Designing a minibinder against a Hortaea werneckii protein-tyrosine-phosphatase

Our target is this protein-tyrosine-phosphatase sequence: MIREDDEPNVNLLQHFERTNDFIEEGLRGGKEGGGGVFVHCAMGKSRSATVCCAYLMWKYNLPPQEALRWVCEGRAVCSPNPGFMEQLGVWRRILDAEDHSSKEGIYRDWEANRFKGEYWEWEKKREKRAKL

Our starting binder is: GSSIPYLLDPEGGPLFMMDKEDLNSSETFAEKLSSVQLKNLSPEQIERIKKLAEEFKNDPEKFKEFIKRSKKLVIQ

Co-folded model of the target and the binder:
Amino acid sequence: MIREDDEPNVNLLQHFERTNDFIEEGLRGGKEGGGGVFVHCAMGKSRSATVCCAYLMWKYNLPPQEALRWVCEGRAVCSPNPGFMEQLGVWRRILDAEDHSSKEGIYRDWEANRFKGEYWEWEKKREKRAKL
Amino acid sequence: GSSIPYLLDPEGGPLFMMDKEDLNSSETFAEKLSSVQLKNLSPEQIERIKKLAEEFKNDPEKFKEFIKRSKKLVIQ
Repeated sequence: MIREDDEPNVNLLQHFERTNDFIEEGLRGGKEGGGGVFVHCAMGKSRSATVCCAYLMWKYNLPPQEALRWVCEGRAVCSPNPGFMEQLGVWRRILDAEDHSSKEGIYRDWEANRFKGEYWEWEKKREKRAKL
Repeated sequence: GSSIPYLLDPEGGPLFMMDKEDLNSSETFAEKLSSVQLKNLSPEQIERIKKLAEEFKNDPEKFKEFIKRSKKLVIQ
């Protein structure tokens, strides 16, 4: 169980390796072969989608927007909050780094310098990114 | 309402993302599995996924047991 609210200033990135390991182990299964994995959060729109994206990005080497398109394809509204969208970008950089030391450095640098602000400030950042 | 993504990767191929409606019956679950169109699957992998779909369609109790044994990742 992961205890994190659906707010832009919340750090989900710190959990992605752990949630990926859980999902991968559940999907691969032991002697009984692969099984399914439920990924649950109260709204099912932000936190669960983010965790699923982090898994797809690692498993299939996808950029965040491709993973999000896959998670949200045709079935349900899902929308990671703008802070989680930034963290998926950082996750891509971590995945692309060549060694553990570089990965750790990217995380620590982001954590020490990360933006924390009001929701409207996050939405302004998201809108600017979407236009690029 | 609450929505619980259900992840499934039967043969190391594409990850299936299913909703509550997809899990309503072995038939809807089987239809979702059979609809796989992802470019990165071998013909052999597609064949195995379709066989799995038929097994669940033909054996609702096996489907119920499969769903019951699934792991649950909770973010609270």

All structures and outcomes here are computed, not measured, and real binding may differ.

1. Judged against the starting binder, our first working design, D22->N/K32->R confers no predicted change in binding. Position 22, in the first helix, makes no lasting target contact either way. In the second helix, R32 sheds the lysine's proximity to the like-charged target R75 but finds no partner. We keep neither swap.

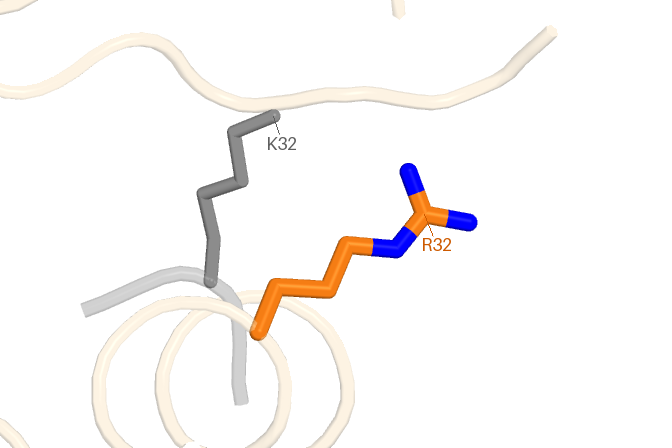
K32->R, with the old binder overlaid on the new pose, the old side chain gray and the new orange; target residues, blue in close-ups, are too distant to appear. Only one of the repeated predictions is pictured each time, with dashes for its possible hydrogen bonds; the discussion ignores those that don't recur across predictions.

2. The expected effect of I4->R/P14->E/K72->R on affinity is essentially none. In the first strand, position 4 gives up target F38 and H40 and puts a positive charge near target R75. Loop residue 14 trades target W70 for backbone bonding to V37, while R72, in the third strand, hydrogen-bonds to target H40. Gains and losses may cancel, and the working design stays.

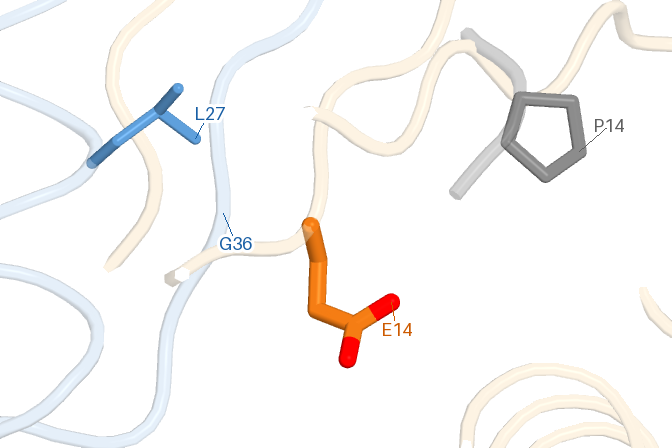
P14->E, with the old binder overlaid on the new pose, and target L27 and G36.

3. If we make the swap K71->N, the binder is predicted to bind less strongly. This third-strand residue keeps its backbone bonds to target G36 and F38 and still touches F22, but no longer reaches G26. Lysine's long hydrocarbon stem probably covers that helix better, so we keep it.

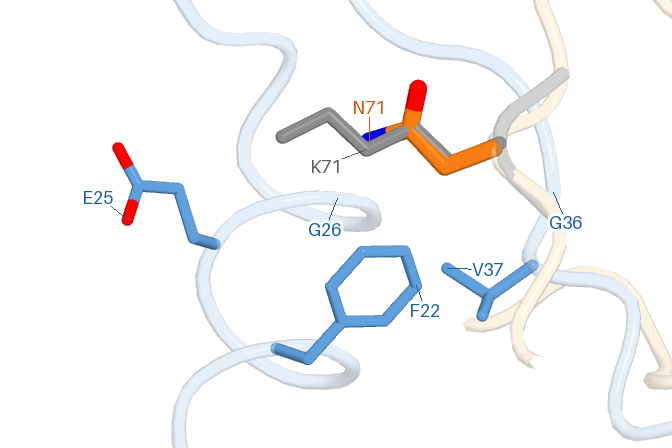
K71->N, with target F22, E25, G26, G36 and V37.

4. For variant K72->L, predicted affinity is similar to the working design's. Lysine lies against target H40, whereas leucine lies against F38. One ring contact seems about as useful as the other, and we leave the swap behind.

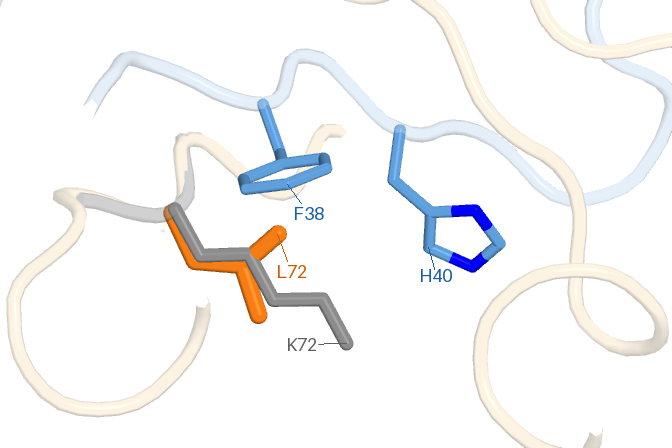
K72->L, with target F38 and H40.

5. The binder bearing D22->S/K32->R is predicted to perform like the working design. Position 22 again has no steady partner. R32 now hydrogen-bonds to the backbone of target G74, while binder Q76 loses target M1. We adopt neither swap.

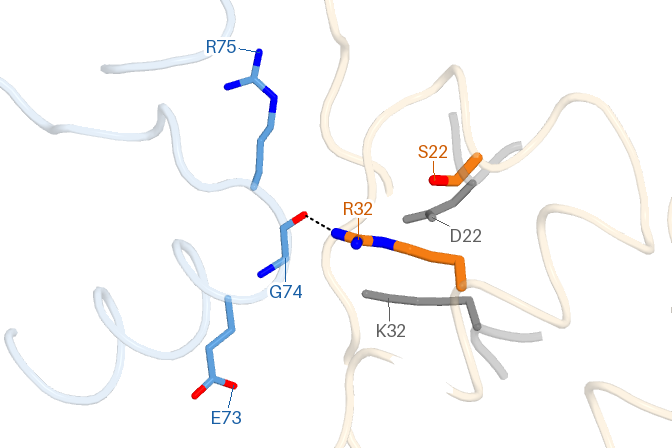
K32->R/D22->S, with target E73, G74 and R75.

6. Judged against the working design, P5->I confers greatly improved predicted binding. This first-strand residue retains its backbone bonding to target V39 and its contact with S48, and now reaches C52. The binder's N-terminus also settles onto the target: G1 and S3 form backbone bonds with target G44 and C41, and S2 rests on target A42. Isoleucine suits a strand better than proline, and plausibly both fills this spot and lets the preceding residues line up. This becomes the working design.

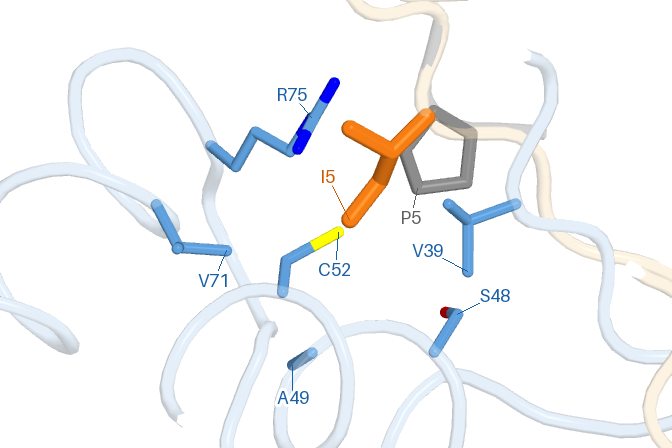
P5->I, with target V39, S48, A49, C52, V71 and R75.

7. The expected effect of K39->R on affinity is strongly detrimental. The loop lysine has no lasting target contact, but arginine comes near target R69, another positive charge. The new N-terminal contacts with target C41, A42 and G44 also disappear. Repulsion may contribute in this pose, though it does not readily explain that loss. K39 stays.

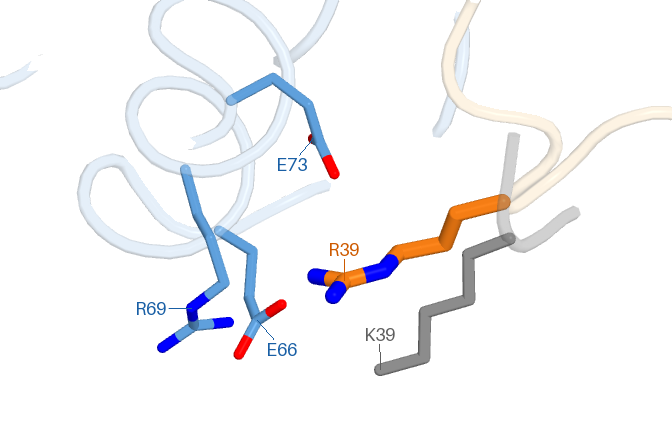
K39->R, with the old binder overlaid on the new pose, and target E66, R69 and E73.

8. If we make the swaps I4->Y/K39->R, the binder is predicted to bind far less strongly. Position 4 leaves target F38 and H40 for G44 and K45. R39 forms a salt bridge with target E73 but remains near R69, and the same N-terminal contacts vanish. We drop both swaps.

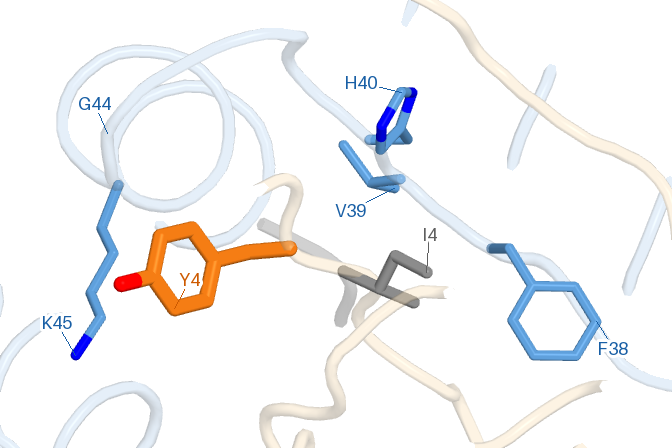
I4->Y, with target F38, V39, H40, G44 and K45.

9. For variant K72->H, predicted affinity is lower. Like lysine in the working design, histidine touches target F38 and H40, and it adds a hydrogen bond to H40. The local contacts don't explain the decline, but the N-terminus loses links to target A42, G44 and S48. We keep K72.

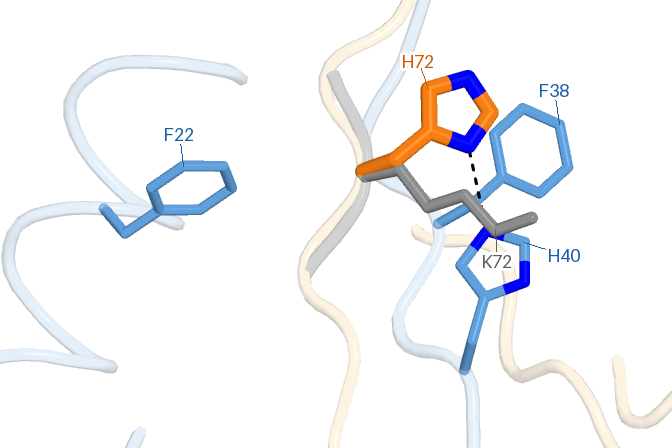
K72->H, with target F22, F38 and H40.

10. The binder bearing S3->D/Y6->K/M17->F is predicted to underperform the working design badly. S3 hydrogen-bonds with target C41, G44 and S48, whereas aspartate merely touches H40. First-strand Y6 covers target G36, V37 and F38, whereas lysine only grazes G36 and V37. In the second strand, F17 keeps methionine's contacts with target L56, W70 and V71 and adds C52. The losses look the likelier cause, but we cannot separate these swaps, and keep none.

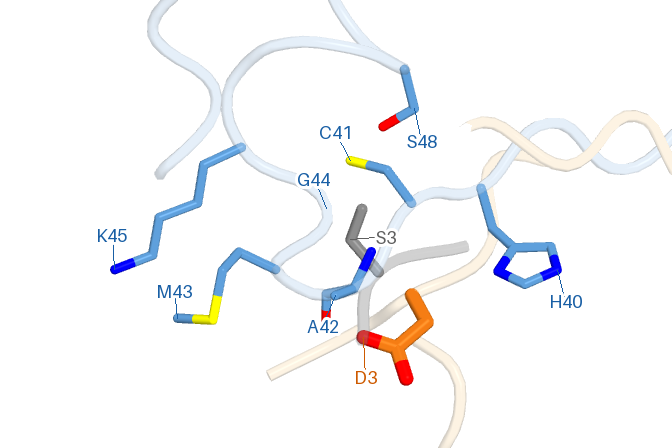
S3->D, with target H40, C41, G44, K45 and S48.

11. Judged against the working design, I5->S/V74->E confers greatly diminished predicted binding. Serine loses target V39, S48 and C52, touching F38 instead. Third-strand E74 retains backbone bonding to target I2 and adds contact with H40. The pose shifts and N-terminal contacts go. This fits a need for nonpolar bulk at position 5, though E74 may share responsibility. Both are discarded.

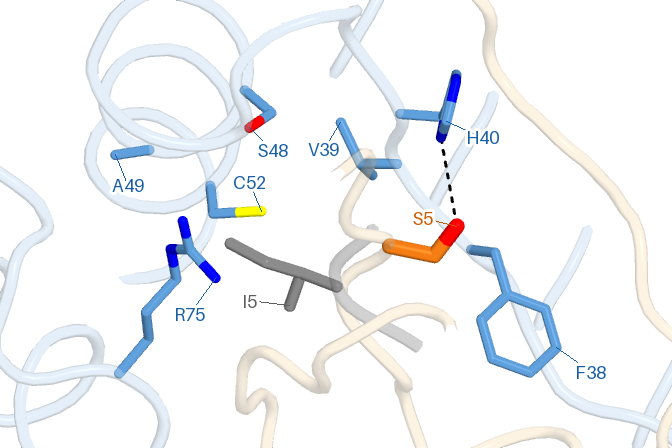
I5->S, with target F38, V39, S48, A49 and C52.

12. The expected effect of M17->T/K39->R on affinity is detrimental. Methionine reaches target L56, W70 and V71, while the shorter threonine only brushes V71 and R75. R39 hardly meets target W70, and binder G1 and S3 lose bonds to target G44 and S48. In this pose, neither new side chain finds a firm partner. The working design stays.

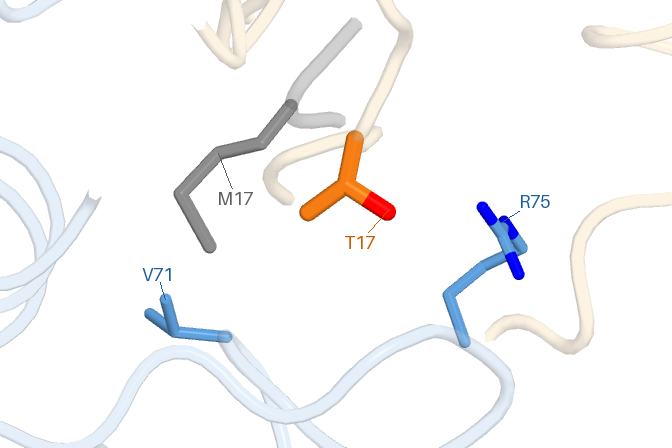
M17->T, with the old binder overlaid on the new pose, and target V71 and R75.

13. If we make the swap Y6->F, the binder is predicted to bind far less strongly. Only a hydroxyl is removed, yet the hydrogen bond to the target G36 backbone goes, the ring scarcely meets G36 and V37, and N-terminal bonds to target C41 and G44 disappear. With these neighbors, the hydroxyl may help seat the strand. We keep tyrosine.

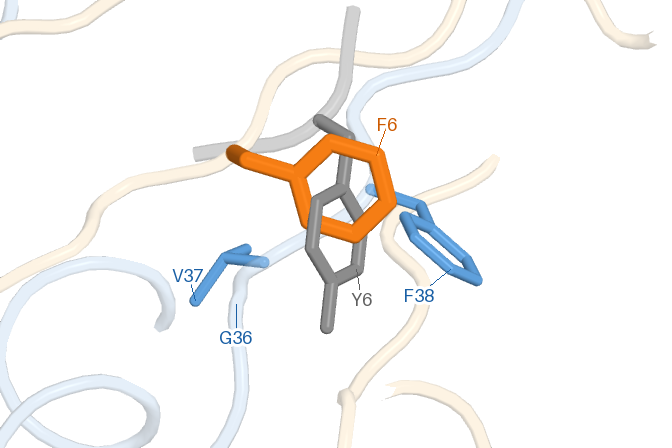
Y6->F, with target G36, V37 and F38.

14. For variant S3->Q/I5->Y/M17->Q, predicted affinity is lower. Q3 loses serine's hydrogen bonds, and Y5 only skims target F38 and V39, perhaps being too bulky for isoleucine's place. Q17 trades nonpolar contacts for hydrogen bonds to target R75 and the V71 backbone. No single swap can be blamed, and none is retained.

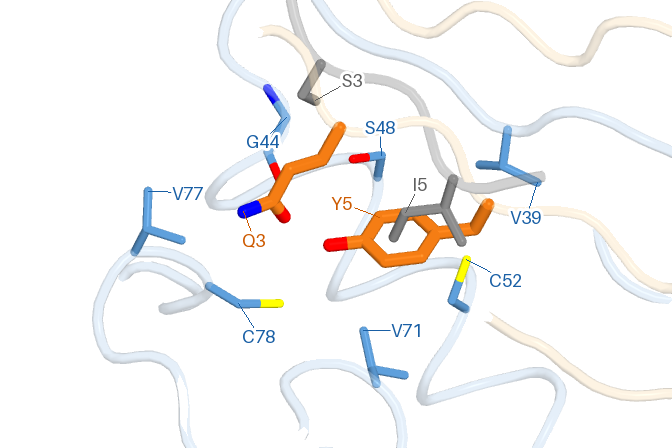
I5->Y/S3->Q, with target V39, G44, S48 and C52.

15. The binder bearing Y6->F/L8->Y is predicted to outperform the working design. Further along the first strand, leucine only grazes the target's glycine-rich loop, whereas Y8 lies against G35. F6 now sits fully against target G36, V37 and F38. Binder S2 bonds to target R75, although some N-terminal contacts with A42 and G44 go. Since Y6->F alone fares poorly, Y8 makes the difference here, perhaps because a flat ring rests well on glycine and steadies the strand. We carry both forward.

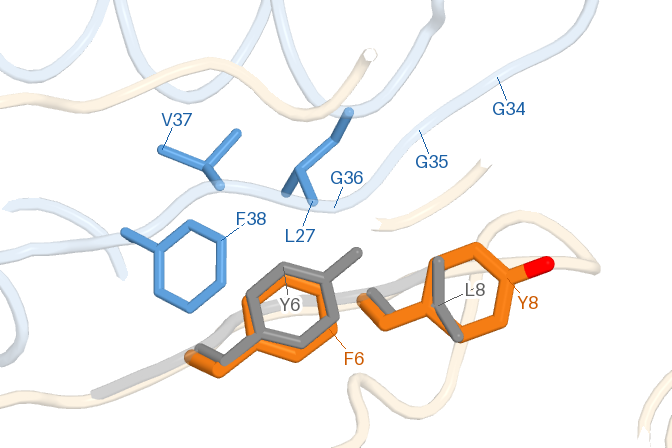
Y6->F/L8->Y, with target L27, G34, G35, G36, V37 and F38.

16. Judged against the working design, I4->Y/M17->T/K39->R confers improved predicted binding. Y4 preserves the contacts with target F38 and H40. T17 gives up target L56 and V71 but touches W70 and hydrogen-bonds to the W70 and G74 backbones, while binder L15 picks up target Y55 and L56. R39 lies on target W70 and forms a salt bridge with E73, without crowding R69. Each swap has appeared in a losing trial, so their value seems to depend on one another or on F6 and Y8. All three enter the working design.

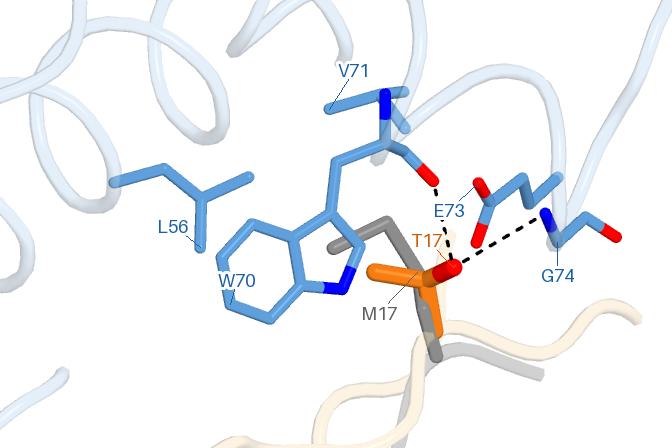
M17->T, with target L56, W70, V71, E73 and G74.

17. The expected effect of Y4->L/M18->K on affinity is strongly detrimental. Leucine still touches target F38 and H40. Second-strand position 18, previously just brushing target G74, gains a backbone bond to R75. However, binder S2 loses target R75 and binder S3 loses target C41. That N-terminal rearrangement may be the cost, though we cannot assign it to either swap. We keep neither.

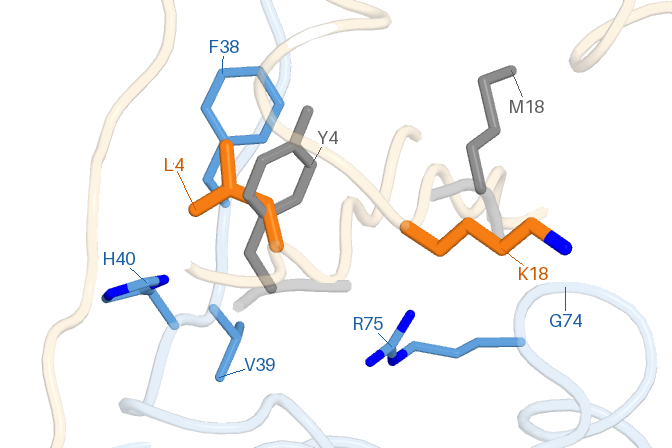
Y4->L/M18->K, with target F38, V39, H40, G74 and R75.

18. If we make the swaps R69->A/L73->E, the binder is predicted to bind less strongly. Alanine, in the fourth helix, loses arginine's hydrogen bond to the target G33 backbone. Third-strand position 73 retains its backbone pairing and target F22, but exchanges T19 and I23 for a salt bridge with R18. A charge probably suits this largely nonpolar patch poorly, though either swap could be responsible. Both are dropped.

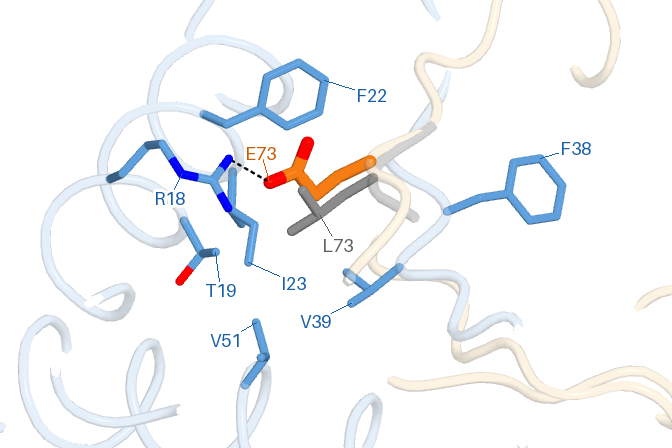
L73->E, with target R18, T19, F22, I23 and F38.

19. For variant S3->V/Y8->I/K72->W, predicted affinity is much lower. Valine touches target G44 and R75 but forfeits serine's bonds to H40 and C41. I8 leaves target G35, and W72 retains target F38 but not H40. Binder S2 also loses target R75. Any of these losses could matter, and the working design stays.

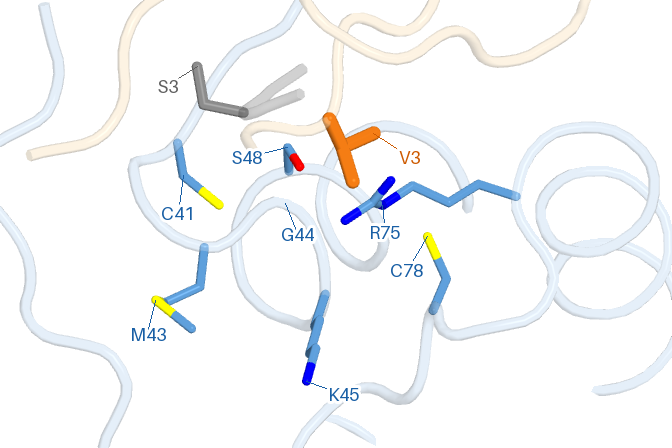
S3->V, with target C41, G44, S48 and R75.

The best design comes from trial 16, with a confidently modelled interface and far better predicted binding than the start. It carries I4->Y/P5->I/Y6->F/L8->Y/M17->T/K39->R, and reads: GSSYIFLYDPEGGPLFTMDKEDLNSSETFAEKLSSVQLRNLSPEQIERIKKLAEEFKNDPEKFKEFIKRSKKLVIQ

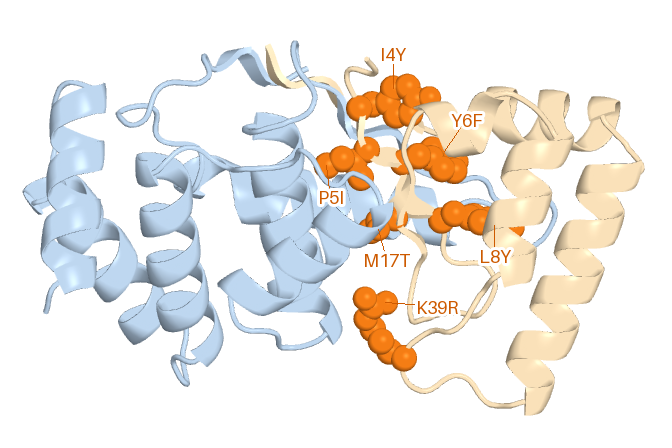
The final complex, with the target pale blue, the binder pale orange and side chains changed from the start as orange spheres.

So what does this target want? The predictions favor backbone pairing with its V37 to H40 strand, using binder residues 5 and 7 along one edge and 71, 73 and 75 along the other, with 74 and 76 pairing near the target's N-terminus. The clearest side-chain preference is isoleucine at binder position 5, against target S48 and C52. The models also favor serine at 3, bonding near target C41, and aromatic rings at 4, 6 and 8, spanning target G35 to H40. Around the target's helices, they favor a long side chain at 71 and leucine at 73 beside F22, and leucine at 15 beside Y55 and L56. T17 and R39 supply polar bonds around target W70 to G74.

The predictions argue against proline at 5, asparagine at 71 and histidine at 72, and, less directly, against serine or tyrosine at 5 and a charge at 73. Little is gained at 22 or 32. Avoid moving F6 or R39 into a design alone, since each is favored only in company. And watch the binder's N-terminus, because most predicted setbacks come with lost contacts there, even when the swap lies elsewhere.